# Substitutions in a nanobody against a Chitinophaga lipocalin-like protein

The target was a lipocalin-like domain-containing protein from Chitinophaga.

Target sequence: MKKLLFSAAVAALFFTACKKDDDNSNKGSFTVNGKTYVTNYGYESIDASEGNGWGDIAFFSDNLTTLNSETYTGTVHYVDLGIDTLIDGATYTYLSSGDASYDKTKNFYYAEVEANMKLVNGSWVSSADEVELYSPNSGTVTVKKSGSDYTVSYNLKYDDNVTVTGSYSGTLSKE

Starting nanobody (VHH), numbered sequentially along the chain: DVQLVESGGGLVQPGGSLRLSCAASESLFRYPSMAWYRQGPGEQRELVAVINAYNFTAYADSVKGRFTISRDNAKNMVYLLMSNLRPEDTAVYYCNRPDSTPWGQGTQVTVSS

The predicted pose of the binder on its target:
Amino acid sequence: MKKLLFSAAVAALFFTACKKDDDNSNKGSFTVNGKTYVTNYGYESIDASEGNGWGDIAFFSDNLTTLNSETYTGTVHYVDLGIDTLIDGATYTYLSSGDASYDKTKNFYYAEVEANMKLVNGSWVSSADEVELYSPNSGTVTVKKSGSDYTVSYNLKYDDNVTVTGSYSGTLSKE
Amino acid sequence: DVQLVESGGGLVQPGGSLRLSCAASESLFRYPSMAWYRQGPGEQRELVAVINAYNFTAYADSVKGRFTISRDNAKNMVYLLMSNLRPEDTAVYYCNRPDSTPWGQGTQVTVSS
Repeated sequence: MKKLLFSAAVAALFFTACKKDDDNSNKGSFTVNGKTYVTNYGYESIDASEGNGWGDIAFFSDNLTTLNSETYTGTVHYVDLGIDTLIDGATYTYLSSGDASYDKTKNFYYAEVEANMKLVNGSWVSSADEVELYSPNSGTVTVKKSGSDYTVSYNLKYDDNVTVTGSYSGTLSKE
Repeated sequence: DVQLVESGGGLVQPGGSLRLSCAASESLFRYPSMAWYRQGPGEQRELVAVINAYNFTAYADSVKGRFTISRDNAKNMVYLLMSNLRPEDTAVYYCNRPDSTPWGQGTQVTVSS
């Protein structure tokens, strides 16, 4: 049975008491269901001049440049945010890309969250502790840029009052 | 407006092969994960395969080793290559992003016994 603590004040107290990672050693992490997952690798694909017009940023537990998706065995955590711009100082709110009010300078359109995604020789296998979240009900993404570094913070709300909060500070590698 | 157009179904003999295609609107295809589902007569819709933007794939146990999901992002297409088909694979097949609505009309696959 999953134990969920959804009060912001209660969740913040438990989260702070259970955090074990040294903030100076990690570039990013996210928290869902009271557990924190480190995501030290940041990526972006926002060049709308490419053929498909997709924009996103992603924060991964693993270095994608050394990961072979056909042979990898291990556990991956990631957040992938569908976003078409990275404007310094902007706060983006969730809207579906099909919404007539969607504005690429004010909205993000997608937030996929995976925790404990288990892979065996490139095959994704189900597990009881896996978190799979695809379409949020609401959320915010904030962006700050300093030189070549980005600081991105996100707060996402999903069905059943599941909340994902996280951040990343560092460079974003192009995919 | 969300539009999903599945195609490539048909009638085949056991052991045969089919390739299903899913054409998705640009707004739907912006999501990193896409999936195939199927629904037999009187049955609940079940997940068949999922692929994310990083080419990690998962399959229902009943189709592992016989079905292959793939995607072509330049064409906004998702495919399901089905081989060694069995009568129990008979269903209407749908593509969608995981846990999403609405559904397309689907494409009928019939494997004659």

Every structure and binding outcome described here was computed by a model, and none was measured.

## Design 1: Y54F

The Y54F variant, altered in CDR2, was predicted to bind more strongly than the starting nanobody. Binder Tyr54 had rested against target Phe60, Leu64 and Tyr78 and hydrogen-bonded to Asp80. Without the hydroxyl, the pose shifted and the ring settled among target Tyr43, Glu44, Ser45, Asp56, Ile57, Ala58 and Glu175. Binder Leu47 also gained contact with target Trp124, so the benefit may have come from the rearrangement as a whole. This design became the incumbent, the best so far and the basis for further substitutions.

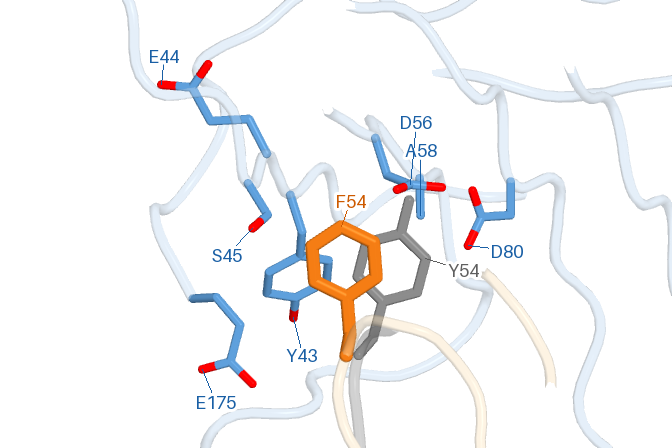
Y54F near target Tyr43, Asp56 and Asp80, with the old binder laid onto the new pose, the old side chain gray, the new one orange and target residues blue. Dashes in these pictures mark polar contacts in a single prediction; some don't hold up in repeat predictions, and the text doesn't count them.

## Design 2: F56M and A58Y

In the model, F56M and A58Y in CDR2 left the binder holding the target far less tightly. Binder Phe56 had occupied a largely hydrophobic patch formed by target Phe60, Leu67, Ser69, Val76, Met117 and Leu119, whereas methionine reached only Met117 and Trp124. The pose shifted, and binder position 58 exchanged target Trp124 for Tyr134. Either the lost packing or the added bulk could have been responsible. The incumbent stayed.

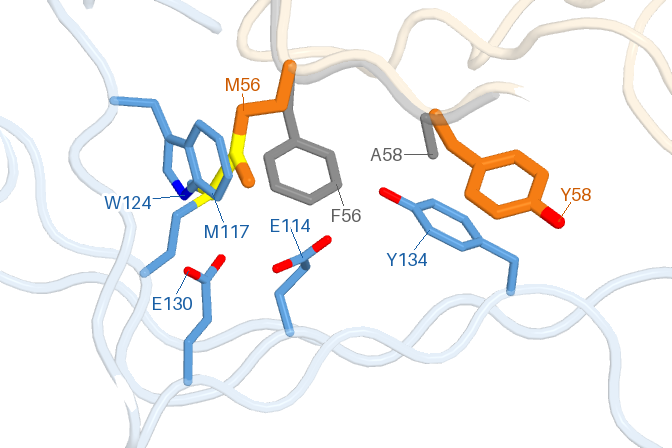
F56M and A58Y near target Met117, Trp124 and Tyr134, with the old binder laid onto the new pose.

## Design 3: P32L and N55L

With P32L in CDR1 and N55L in CDR2, binding was expected to be far weaker than the incumbent's. The nanobody adopted a different pose, in which its Leu32 met target Trp54 and Asp56, where proline had met Asp56 and Tyr110. Binder position 55 remained peripheral. Proline's rigidity may have helped shape CDR1, although its loss was not tested alone. Both substitutions were dropped.

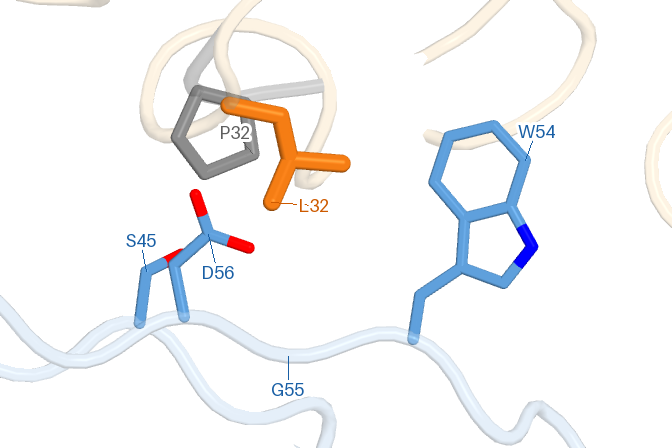
P32L near target Trp54 and Asp56, with the old binder laid onto the new pose.

## Design 4: Y59F and P98S

The variant carrying Y59F in CDR2 and P98S in CDR3 was predicted to bind less strongly than the incumbent. Binder Tyr59 had leaned against target Glu70 and hydrogen-bonded to it. Phenylalanine lost those interactions and a backbone hydrogen bond to target Gly122. Meanwhile, binder Ser98 only grazed target Tyr134, which had supported the proline ring. Either loss could have mattered, and neither substitution was kept.

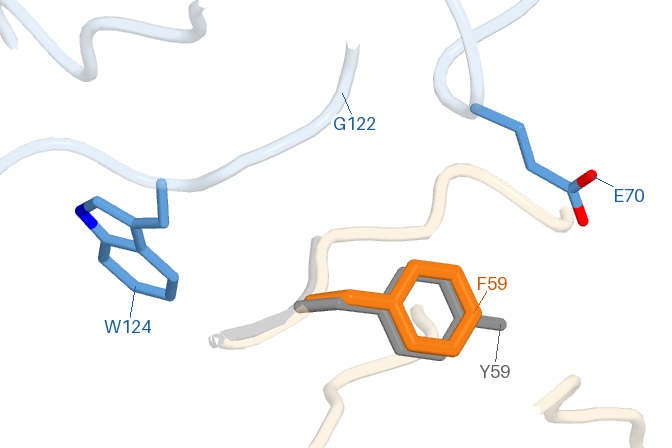
Y59F beside target Glu70, Gly122 and Trp124.

## Design 5: Y59W

By the model's estimate, Y59W left the nanobody binding less tightly, and it was set aside. The indole touched target Gly122, and the backbone hydrogen bond to Trp124 survived, but the bonds to Glu70 and Gly122 did not. Binder Lys64, in the framework, also lost its hold on target Glu70. In this setting, the larger ring apparently disturbed the polar contacts with the target's loops.

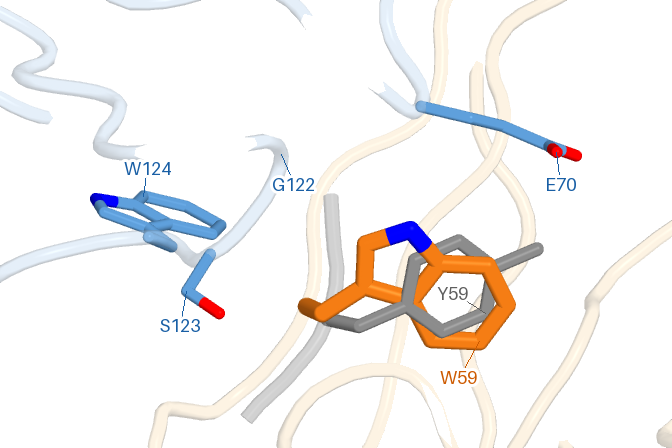
Y59W beside target Glu70, Gly122, Ser123 and Trp124.

## Design 6: F54E and Y59W

For F54E with Y59W, the expectation was far weaker binding than the incumbent's. Binder Glu54 placed a negative charge close to target Asp56, and binder Trp59 again lacked tyrosine's contacts with target Glu70. The drop exceeded that for Y59W alone, suggesting an added penalty from charge repulsion and the missing aromatic ring. The incumbent was retained.

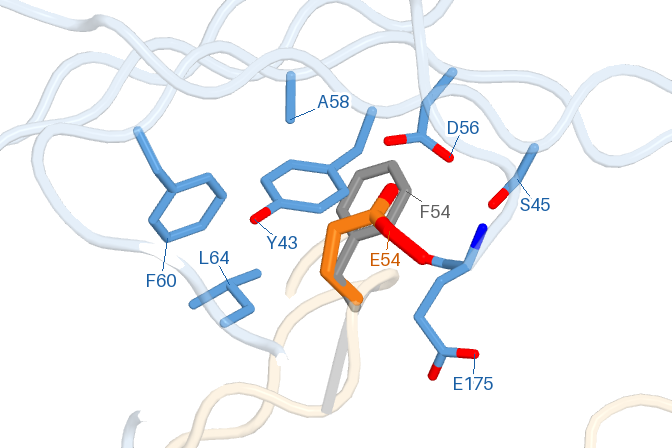
F54E among target Tyr43, Asp56, Ala58, Phe60 and Leu64.

## Design 7: F54N

The F54N variant was computed to bind less strongly than the incumbent and was discarded. Binder Asn54 touched only target Leu64, leaving the site around Tyr43, Asp56 and Ala58 that phenylalanine had filled. New contacts elsewhere, including a hydrogen bond from binder Asp61 to target Ser123, did not compensate. A small polar amide probably offered too little surface to replace the ring.

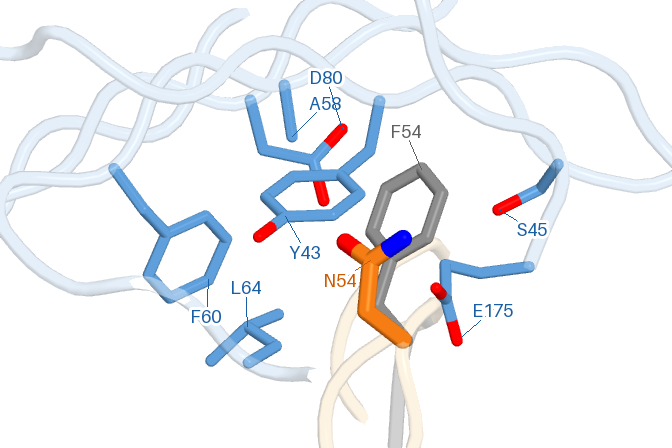
F54N with target Tyr43, Ala58, Phe60 and Leu64.

## Design 8: S33T and P98N

S33T in CDR1 and P98N in CDR3 were predicted to loosen binding, so the incumbent stood. Binder Thr33 preserved serine's hydrogen bond to target Glu112, and binder Asn98 still lay against target Tyr134. The neighboring binder Asp99 lost its contact with that tyrosine, but otherwise the contacts did little to explain the decline.

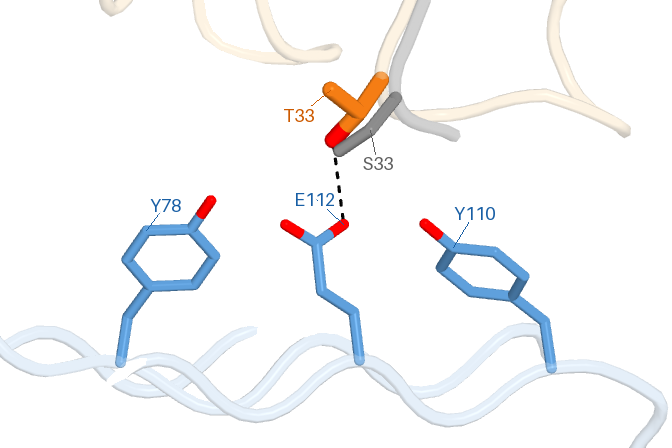
S33T beside target Tyr78, Tyr110 and Glu112.

## Design 9: F29V and F54Y

With F29V in CDR1 and the reversion F54Y, binding was expected to be weaker than the incumbent's. The pose shifted, and binder Tyr54 returned to target Phe60, Leu64 and Tyr78, again hydrogen-bonding to Asp80. Binder position 29 made only glancing contact with either side chain. The return of the starting arrangement plausibly accounted for the loss, though valine may have contributed. Neither substitution was kept.

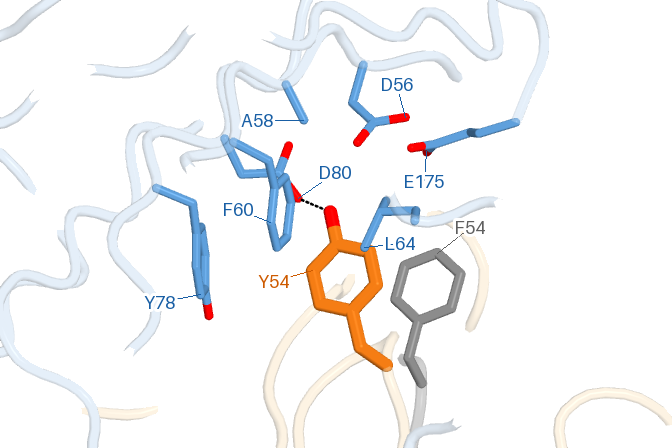
F54Y near target Phe60, Leu64, Tyr78 and Asp80, with the old binder laid onto the new pose.

## Design 10: N52K and A53P

The variant with N52K and A53P, adjacent in CDR2, was predicted to bind more strongly than the incumbent. Binder Asn52 had merely brushed target Phe60 and Tyr78. Lysine formed salt bridges with target Glu112 and Glu114, hydrogen-bonded to Tyr78, and lay along Tyr78, Met117 and Trp124. Its long hydrocarbon stem and charged tip seemed well suited to nonpolar surface bordered by acids.

Binder Pro53 met target Phe60, Tyr78 and Asp80, where alanine had met Asp56, and may also have stiffened the loop. The contributions could not be separated, and both substitutions joined Y54F in the new incumbent.

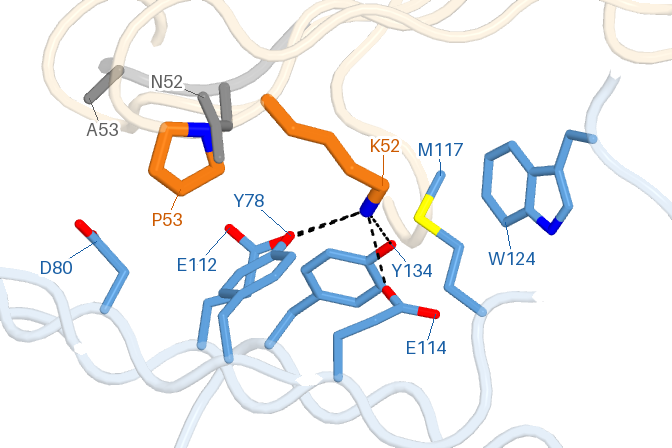
N52K and A53P with target Tyr78, Asp80, Glu112, Glu114 and Trp124.

## Design 11: F29H and Y59W

In the model, F29H and Y59W left the nanobody binding more tightly, and both entered the incumbent. Binder His29 kept phenylalanine's contact with target Trp54. Binder Trp59 spread across target Ser69, Glu70 and Gly122 and regained the backbone hydrogen bond to Gly122.

Y59W had been unfavorable in design 5, but binder Tyr59 had since lost its contacts with target Glu70, so replacing it may have cost less. His29 could also have contributed, and the neighboring binder Arg30 gained contact with target Tyr109.

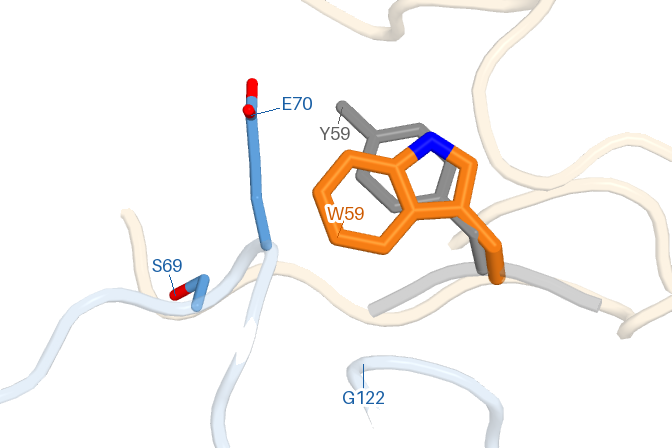
Y59W beside target Ser69, Glu70 and Gly122.

## Design 12: N55G

For the N55G variant, binding was expected to be on par with the incumbent's. Asparagine and glycine alike only skimmed target Ser69, which suggested that this CDR2 side chain added little to the interface. The incumbent kept Asn55.

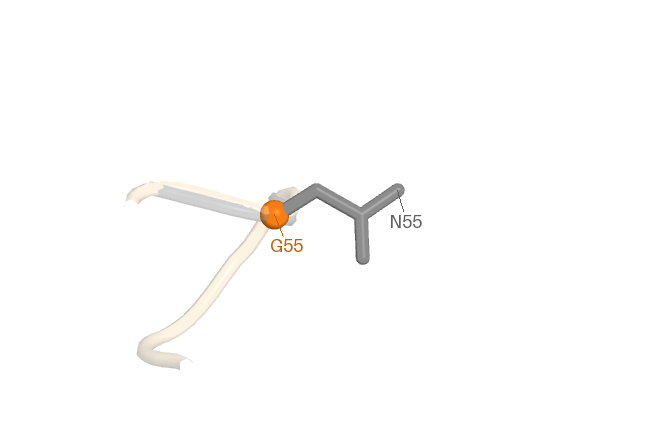
N55G, with no target residue close enough to be drawn.

## Design 13: P53L and P98Y

The variant combining P53L and P98Y was computed to bind far less strongly than the incumbent. Binder Pro53 had sat against target Tyr78, Asp80 and Glu112, whereas leucine made only faint contacts. Binder Val50 and Lys52 also lost target Trp124. Since binder Tyr98 still met target Tyr134, a disturbed CDR2 seemed the likelier cause, though neither substitution was isolated. Both were dropped.

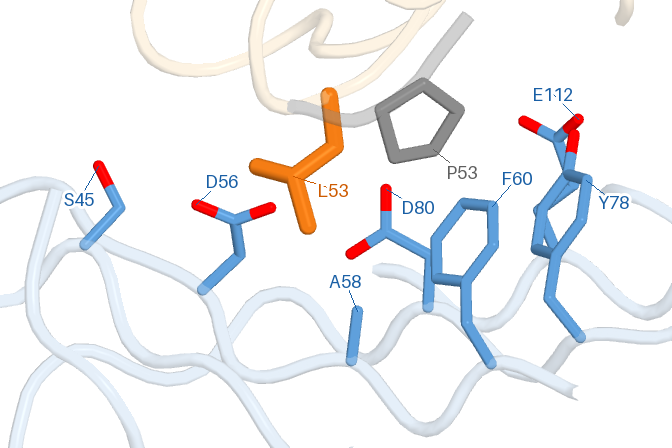
P53L near target Phe60, Tyr78, Asp80 and Glu112.

## Design 14: P32N and F56G

P32N and F56G were predicted to leave the binder less tightly bound, and the incumbent remained. In a different pose, binder Asn32 hydrogen-bonded to target Asp56 and Asp80 but lacked proline's contact with Tyr110. Binder Gly56 had no side chain to cover target Leu67, Val76, Met117 and Leu119. The new hydrogen bonds apparently could not repay the lost packing or the added loop flexibility.

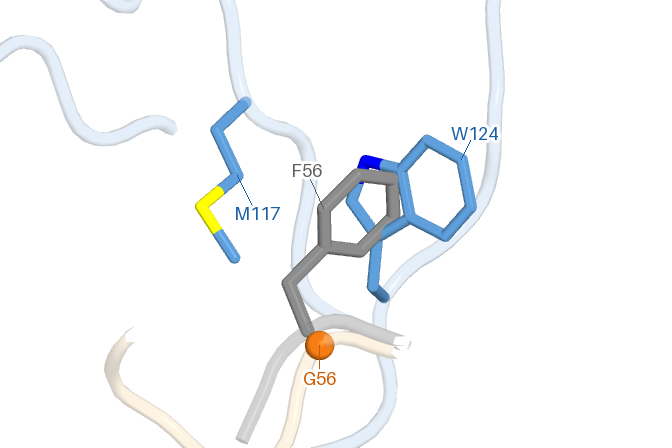
F56G near target Met117 and Trp124, with the old binder laid onto the new pose.

## Design 15: R30V and F54Y

With R30V in CDR1 and F54Y, expected binding was about equal to the incumbent's. Unlike in design 9, binder Tyr54 stayed in phenylalanine's site, adding hydrogen bonds to target Ser45 and Asp56. Binder Val30 kept target Tyr109 but lost Trp54 and Ser97, and binder Lys52 lost its salt bridge to target Glu112. Gains and losses may have cancelled, or each may have been minor. The incumbent was unchanged.

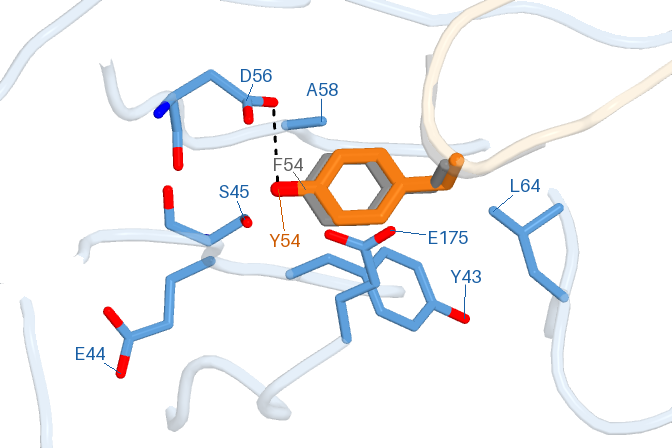
F54Y among target Tyr43, Glu44, Ser45 and Asp56.

## Design 16: P53V and F56Y

The variant bearing P53V and F56Y was predicted to bind far less strongly than the incumbent. Binder Val53 kept target Asp80 but traded Tyr78 and Glu112 for Asp56 and Phe60. Binder Tyr56 traded target Val76 for Ser69, and binder Lys52 again lost target Trp124. Removing proline may have reshaped CDR2, or the added hydroxyl may have suited the hydrophobic patch poorly. Neither substitution was carried forward.

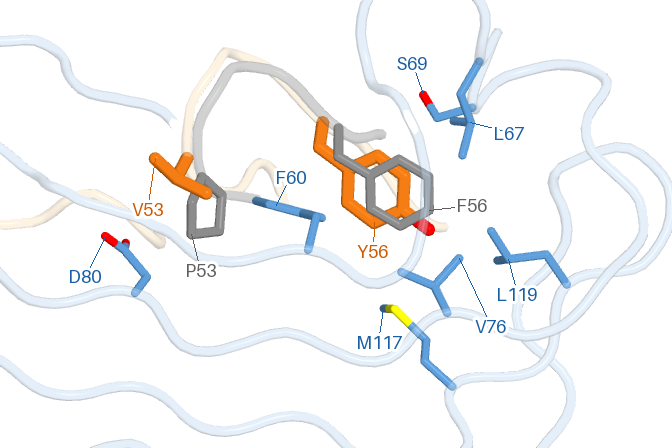
P53V and F56Y with target Phe60, Leu67, Val76, Asp80 and Met117.

## Design 17: K52V and W59Y

By the model's estimate, K52V and W59Y left the nanobody binding far less tightly, so the incumbent held. Short and uncharged, binder Val52 still touched target Tyr78 but lost the hydrogen bond to it and the salt bridges to Glu112 and Glu114. Binder Tyr59 retained only its backbone pairing with target Trp124. The lost charge pairing probably mattered, although its cost could not be separated from that of the smaller ring.

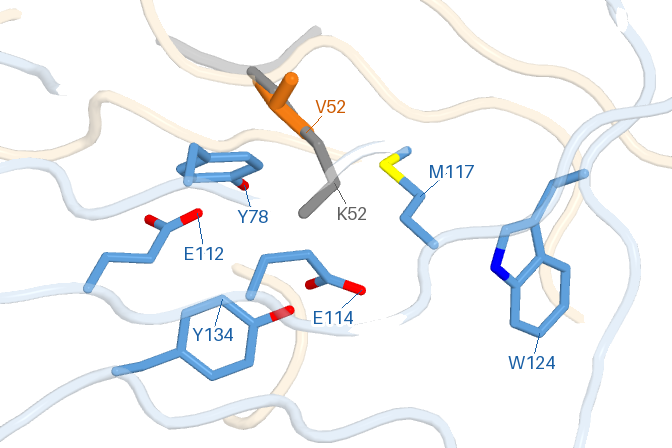
K52V near target Tyr78, Glu112, Glu114 and Trp124.

## Design 18: F56L

For the F56L variant, binding was expected to be about as strong as the incumbent's. Binder Leu56 kept target Leu67 but gave up Val76, Met117 and Leu119. The contacts did not explain why this cost so little, though a branched hydrophobic side chain may have been sufficient here. The incumbent kept Phe56.

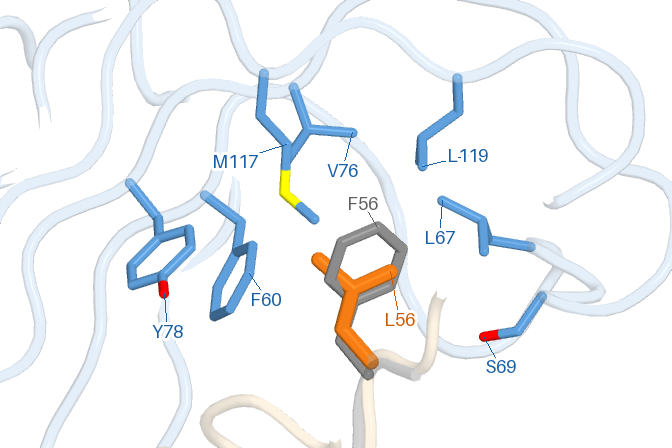
F56L with target Leu67, Val76, Met117 and Leu119.

## The final design

Design 11 was the best overall. It carried F29H, N52K, A53P, Y54F and Y59W, had a confidently modelled interface, and was predicted to bind far more strongly than the starting nanobody.

Final sequence: DVQLVESGGGLVQPGGSLRLSCAASESLHRYPSMAWYRQGPGEQRELVAVIKPFNFTAWADSVKGRFTISRDNAKNMVYLLMSNLRPEDTAVYYCNRPDSTPWGQGTQVTVSS

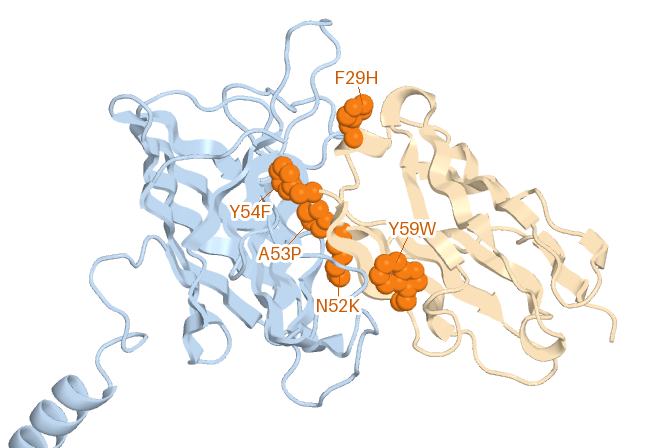
The whole final complex, with the target pale blue, the binder pale orange and the side chains that differ from the start as orange spheres.

## What the predictions favored

The predictions favored an interface carried by CDR2. At its center, binder Lys52 paired with target Glu112 and Glu114, and binder Pro53 rested on target Tyr78 and Asp80. Binder position 54 did best with an aromatic ring near target Tyr43 and Asp56: phenylalanine served well, and tyrosine was tolerated in the design where it occupied the same site. Binder position 56 accepted phenylalanine or leucine against target Leu67. Tryptophan at binder position 59 fitted against target Ser69, Glu70 and Gly122, but it featured in an improvement only alongside His29, with Lys52 and Pro53 already present.

Around this core, the favored design kept binder Pro32 against target Tyr110, binder Ser33 bonded to target Glu112, and binder Pro98 against target Tyr134. Binder Leu47, Val50 and Ala58 supplied nonpolar contact with target Trp124, while binder position 55 could do without a side chain.

The predictions disfavored an acidic or small polar residue at binder position 54. Designs also fared worse when they replaced the binder's Lys52 or its prolines at 32, 53 or 98, enlarged its Ala58, or put methionine, glycine or tyrosine at 56. Those warnings all came from paired substitutions, so they applied more firmly to the combinations than to any single residue.